Shaping a nanobody against an ArsR/SmtB family transcription factor

The target, an ArsR/SmtB family transcription factor from Aquimonas, possibly one domain of it: MQSDLALRRLAALAQPTRLALFRRLLRRGSEGVSASWLMAEFGIGGTALSFHLKALLRAGLIDGVSSPDGPRYRAQPRALGELLEAIAAECCIEAERGCDLDRRSNPPTTATLAVPLRTQEPLHAPA

The starting nanobody: QVQLVESGGGLVQAGGSLRLSCAASGSISSDYIMGWYRQAPGKQRELVATIDDDGVTLYADSVKGRFTISRDNAKNTVYLQMNSLKPEDTAVYYCRHLDLGGFDLKDYWGQGTQVTVSS

Co-folded model of the target and the binder:
Amino acid sequence: MQSDLALRRLAALAQPTRLALFRRLLRRGSEGVSASWLMAEFGIGGTALSFHLKALLRAGLIDGVSSPDGPRYRAQPRALGELLEAIAAECCIEAERGCDLDRRSNPPTTATLAVPLRTQEPLHAPA
Amino acid sequence: QVQLVESGGGLVQAGGSLRLSCAASGSISSDYIMGWYRQAPGKQRELVATIDDDGVTLYADSVKGRFTISRDNAKNTVYLQMNSLKPEDTAVYYCRHLDLGGFDLKDYWGQGTQVTVSS
């Protein structure tokens, strides 16, 4: 993956509304959903939605298709996987830490965490 | 309105090379994504490669390292250099222009060009 594409994908997801849109589109599957459905579901106007969808489209995280009833939008799940692989590959080039993504099925031992978890990315987001 | 004309398809031996061209004409927005999709008989149309107005490229895993997408802004033309061709690359290749300049999503498709890779 080119650095420019990886940065664009990270920037596109680093916004609360776009992250929520992307996650919802992942759940909706390959048939996708309409712009009007997204406006209703998220309680946002068409101009704001269009702005967010374009950022996701340019990042290749979603695709849009024309239909008689207007465009439909769907997630590209491979795009997220490719981003994660690209980040891990650069880590593995220098580090002696294993960067094998398959080993991520075993969460790191959090017992080594200082009582305040100040710097490690909180992997246990609230559900 | 955007019109797309593909060229450069044909029959080639496995391991060979082809270069596809897609010339865009009409009202071309400064905010777009152009690229190539392909469809083999009985299969769904799949992404091959895209390039946007900033020059950011995206490739399908199956073509990474073998195909290169590029553009000539003066000619509003996008190219797909296809090297190390395999029989699995046999498909109709479609150029797509996704216009991001307006409120609504607008995409345009070429008529397609056949690429056939013989073993």

The site has a basic side, where target R8 and R58 meet aspartates from the binder's CDR1 and CDR2 loops. The CDR3 loop covers a target helix bearing S50 and K54, and strands bearing D63 to S66 and P71 to Y73. Residues are numbered sequentially along each chain, not by an antibody scheme. All structures and binding effects here are computed rather than measured, and may be mistaken. Each mutant is compared with its parent, the best design so far.

The mutant V56R ranks far lower than the starting design. Binder V56, in CDR2, rests against target R8. The arginine keeps that contact but brings its own positive charge close, and R8 loses a salt bridge with binder D52 while gaining a hydrogen bond from the backbone of binder T57. Repulsion in this particular arrangement is a plausible cost.

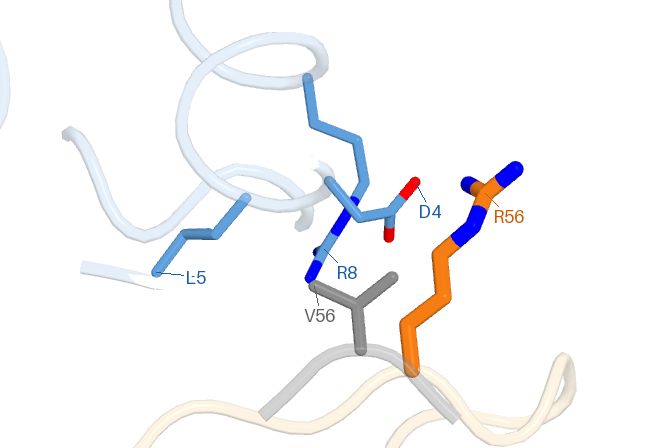
V56R beside target D4, L5 and R8, with the old side chain gray, the new one orange and target residues blue. Throughout, dashed lines are the polar contacts of just the one model drawn; some don't hold up in repeat predictions, and the text doesn't count them.

I33V+D54H is strongly disfavored by the calculation. In the parent, I33 of CDR1 lies against target L57 and R58, and D54 of CDR2 forms a salt bridge with target R8. The mutant cannot be placed reliably on the target, so its contacts are unknown. The shorter hydrophobic side chain, the histidine or both could be responsible.

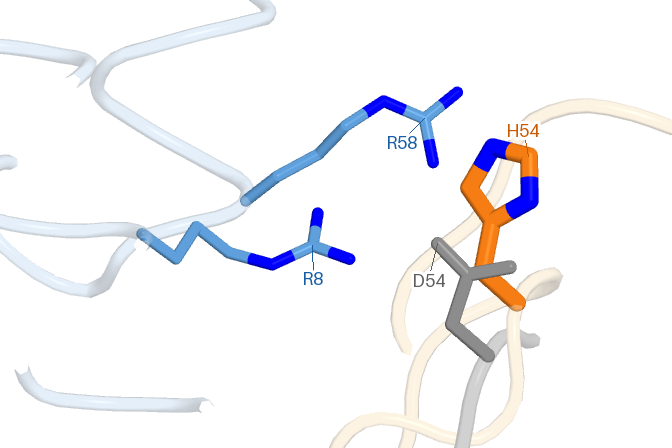
D54H with target R8 and R58.

With D54E, predicted binding is essentially unchanged. Glutamate reaches one methylene farther than aspartate and makes the same salt bridge with target R8. Two flexible side chains can probably absorb the extra length. With nothing gained, the parent stays.

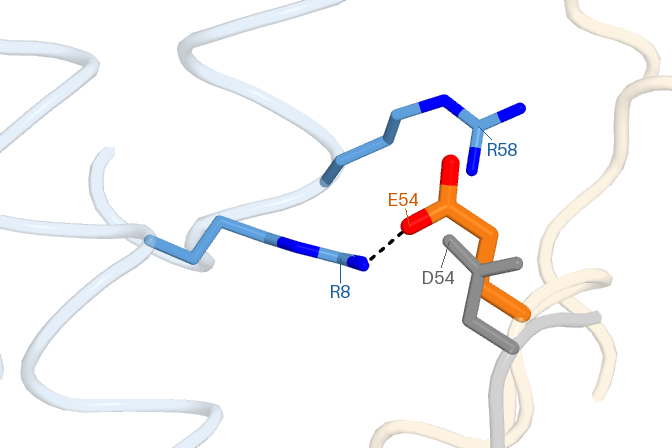
D54E with target R8 and R58.

L58I is predicted to bind better and becomes the parent. Both leucine and isoleucine at this CDR2 position sit against L5 on a target helix, so the contacts alone do not explain the gain. Isoleucine branches nearer the backbone, which may suit this hydrophobic spot or steady the binder locally.

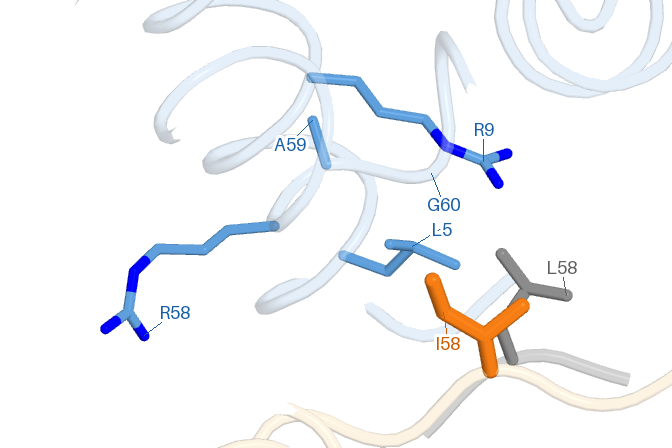
L58I among target L5, R9, R58, A59 and G60.

For D52N+Y59F, predicted binding is greatly reduced. Binder D52 forms salt bridges with target R8 and R58, whereas binder Y59 only grazes target Q2. No dependable model of the mutant complex emerges. Removing a negative charge held between arginines is the likelier cause, although the loss of the tyrosine hydroxyl is not tested separately.

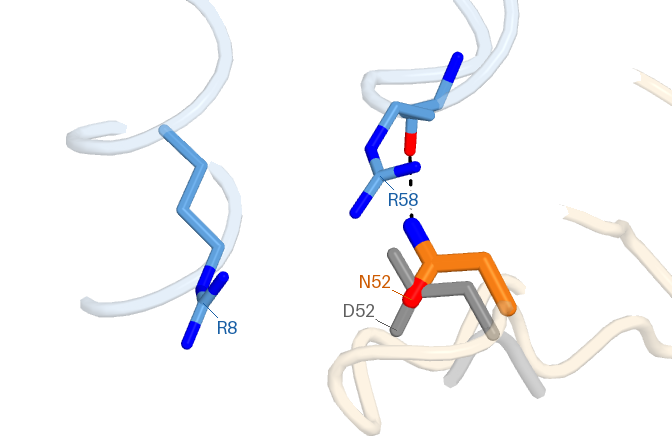
D52N with target R8 and R58.

G102D+L105F ranks higher, and both CDR3 substitutions join L58I in the parent. Binder L105 lies against target G64, P71 and Y73; phenylalanine keeps those contacts, reaches target V65 and adds a backbone hydrogen bond to Y73. Binder D102 retains the backbone hydrogen bond that glycine makes to target K54. Nearby, binder F103 now touches target A35, while binder D104 meets P71 and hydrogen bonds to Y73. The broad ring may seat the loop more fully on the strands, but this pair cannot divide the credit.

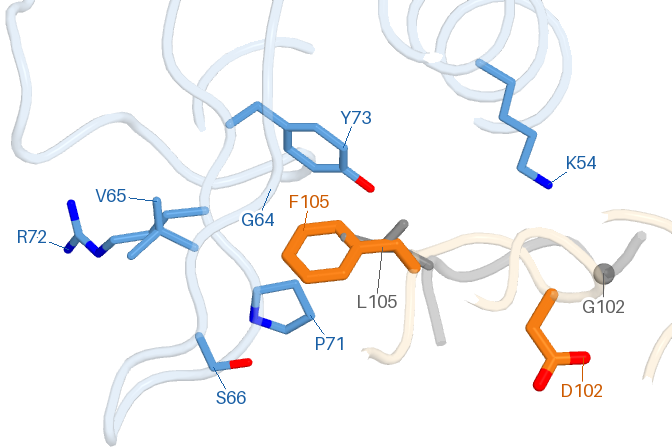
G102D+L105F with target K54, G64, V65, P71 and Y73.

The reversal F105L is predicted to bind far worse. Leucine still touches target G64, V65, P71 and Y73, but the backbone hydrogen bond to Y73 disappears. Binder D102 loses its bond to target K54, and packing is lost between binder L100 and K54 and between binder I33 and target R58, although binder D54 gains a salt bridge with R58. This single substitution shows that phenylalanine matters in this parent, perhaps by holding the surrounding loop in place.

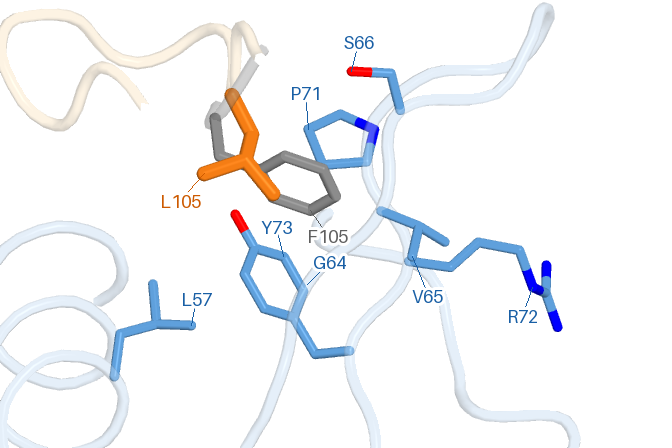
F105L with target G64, V65, P71 and Y73.

The calculation strongly disfavors L100Y+D107T. Tyrosine still lies along target K54 and R58, but trades a backbone hydrogen bond to K54 for a hydrogen bond to R58. That arginine loses its salt bridges with binder D31 and D53 and pairs with binder D54, while binder D102 loses its bond to K54. T107 only brushes target G64 and S66, without the aspartate's hydrogen bond to S66. Either disturbance could account for the drop.

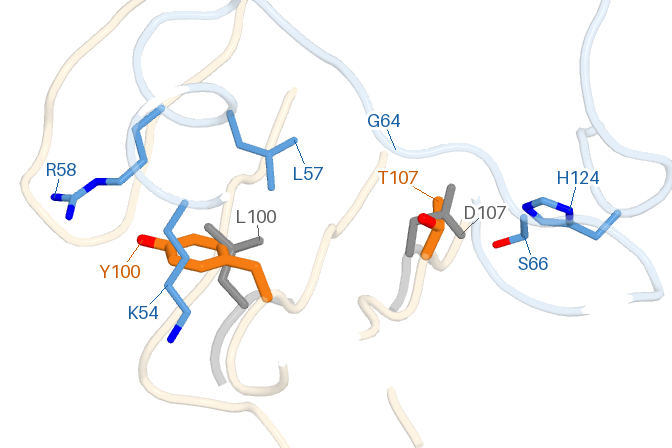
L100Y+D107T with target K54, L57, R58, G64 and S66.

G101P+F103L ranks far below the parent. Binder G101 hardly meets target K54, whereas the proline's backbone hydrogen bonds to target S50. Leucine at 103 keeps the ring's contacts with target A35, M39 and G46, but exchanges S50 for target L49 and a backbone bond to target Y73. Although binder D31 gains a salt bridge with K54, hydrogen bonds vanish from binder D102 to K54 and from binder D104 and F105 to Y73. A stiffer backbone, a smaller side chain or both may be shifting CDR3.

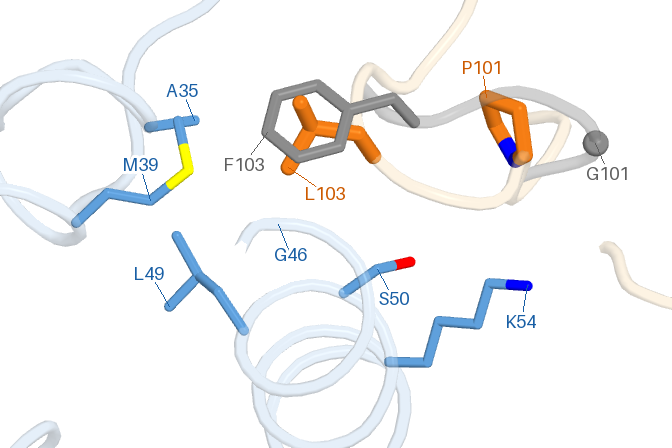
G101P+F103L with target A35, M39, G46, L49, S50 and K54.

Predicted binding falls sharply with I33A+V56G. In the parent, binder I33 covers target L57 and R58, and binder V56 touches target R8. Alanine and glycine remove most of that nonpolar surface, and the mutant has no trustworthy placement. An arginine offers a hydrocarbon stem as well as a charge, so packing may matter even on this basic side.

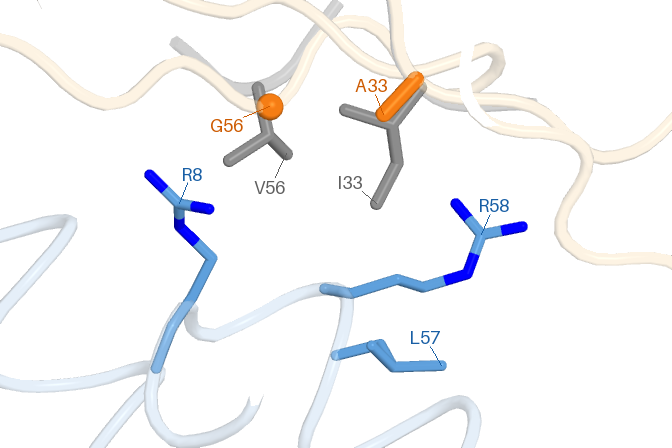
I33A+V56G with target R8, L57 and R58.

Y32R+F105M is predicted to bind much worse. Binder Y32 only skims target R58, and the arginine replacing it finds no lasting partner. Methionine covers the same target residues as F105 but, like leucine, lacks the backbone hydrogen bond to target Y73. Binder D104 also loses its bond to Y73 and binder F103 leaves target A35, while binder D61 gains a salt bridge with target R78. This fits a preference for a ring at 105, though Y32R may contribute.

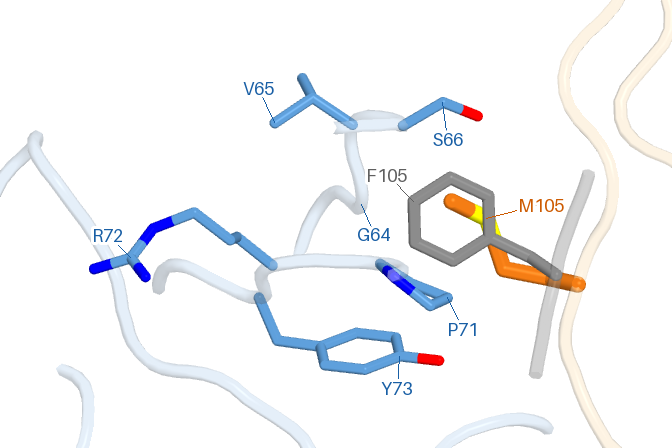
F105M with target G64, V65, P71 and Y73.

D54R+D104V ranks about level with the parent and is not kept. In this parent, binder D54 is only marginally in touch with target R58; arginine lies against R58 despite the like charge. Valine at 104 preserves the contact with target P71 but gives up the hydrogen bond to target Y73. Neither aspartate seems essential here, unless opposing effects cancel.

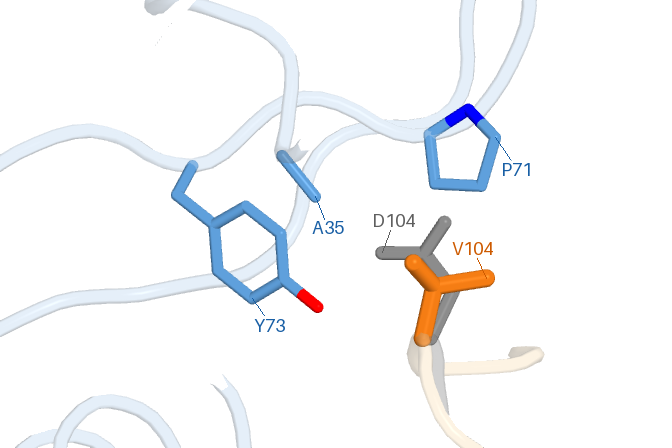
D104V with target A35, P71 and Y73.

With L100W+D102Q, predicted binding is much reduced. Tryptophan spreads from target K54 and R58 onto target L57, glutamine only grazes target S50, and both positions lose their backbone hydrogen bonds to K54. Binder I33 comes off L57, and binder F103 loses packing against target A35 and S50. New salt bridges, from binder D31 to K54 and binder D54 to R58, do not make up the difference. As with tyrosine, a bulky ring at 100 may displace its neighbors, but neither ring is tested alone.

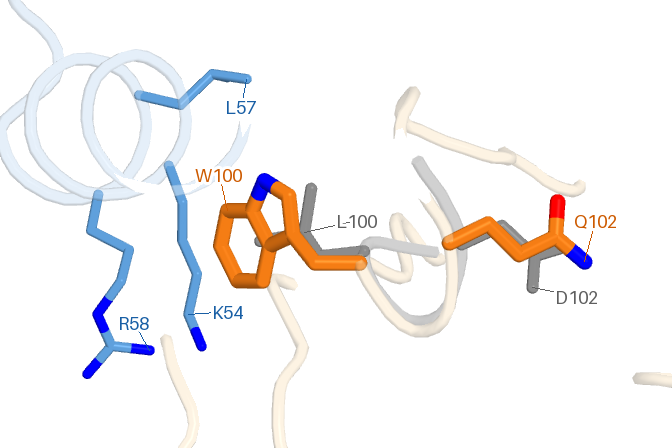
L100W+D102Q with target K54, L57 and R58.

V56R+D107E is favored by the calculation, and both substitutions are carried forward. Binder R56 rests against target R8 as valine does, this time without the close approach of like charges. Binder E107 keeps the aspartate's hydrogen bond to target S66. These similar contacts leave the gain unexplained. Since V56R alone ranks far lower in the starting design, either the longer acid outweighs a cost or the intervening substitutions let the arginine fit differently.

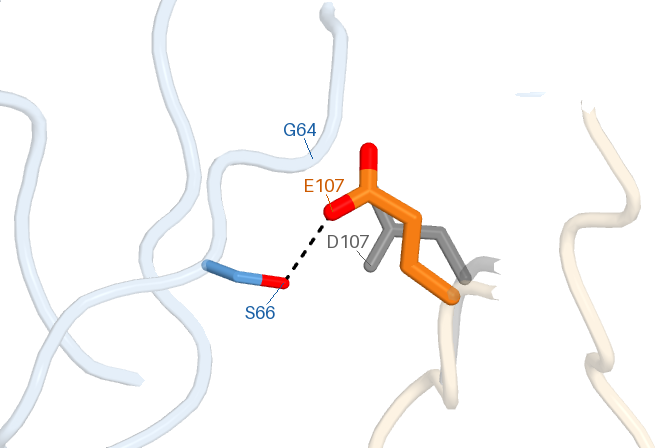
D107E with target G64 and S66.

Y32E+R96K ranks far lower than this parent. Binder R96, in CDR3, forms a salt bridge with target D63 and a hydrogen bond to the backbone of target G64; lysine scarcely reaches either. E32 loses the tyrosine's faint contact with target R58. CDR3 also rearranges, with binder D104 leaving target P71 and binder F105 exchanging G64 for target S50. Arginine's longer, forked end probably supplies a geometry that charge alone cannot, though Y32E may share the cost.

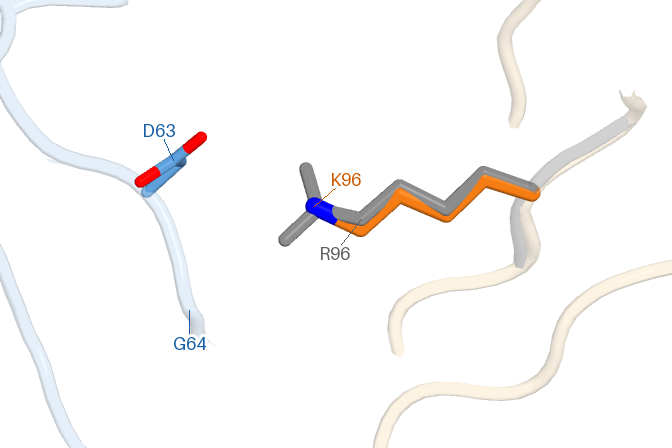
R96K with target D63 and G64, the old binder overlaid on the new pose.

The best design overall is L58I+G102D+L105F+V56R+D107E. It ranks far higher than the start, and its interface is modelled with confidence.

Its sequence: QVQLVESGGGLVQAGGSLRLSCAASGSISSDYIMGWYRQAPGKQRELVATIDDDGRTIYADSVKGRFTISRDNAKNTVYLQMNSLKPEDTAVYYCRHLDLGDFDFKEYWGQGTQVTVSS

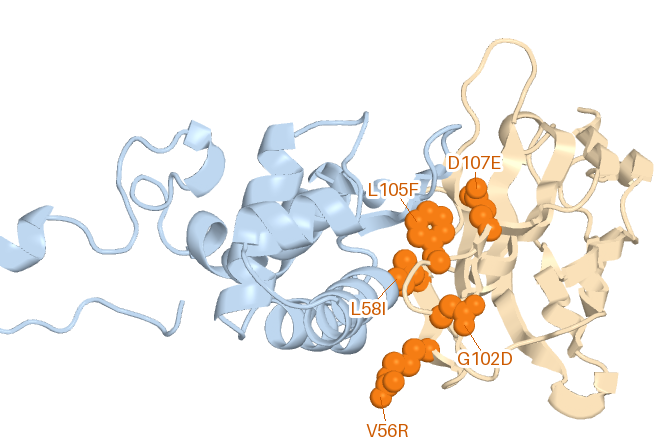
The whole final complex, with the target pale blue, the binder pale orange and side chains that differ from the start as orange spheres.

On the basic side of this target, the predictions favor acids combined with packing. Binder D31, D52 and D53 surround target R58, binder I33 covers target L57 and R58, and isoleucine is preferred to leucine at binder 58, against target L5. Binder 54 appears more tolerant, while arginine at binder 56, against target R8, depends on the accompanying substitutions.

Along CDR3, the clearest predicted preference is phenylalanine at binder 105, over target G64, V65, P71 and Y73. Paired substitutions also point to binder R96 for target D63, a moderately sized L100 against target K54, an aromatic F103 among target A35, M39, G46 and S50, and an acid at 107 for target S66. The calculation disfavors mutants that shrink binder 33, neutralize 52, shorten 96, put a large ring at 100 or proline at 101, or replace the rings at 103 and 105, though only the effect at 105 is isolated. It tends to favor keeping the loop's backbone hydrogen bonds to target K54 and Y73 over gaining salt bridges elsewhere.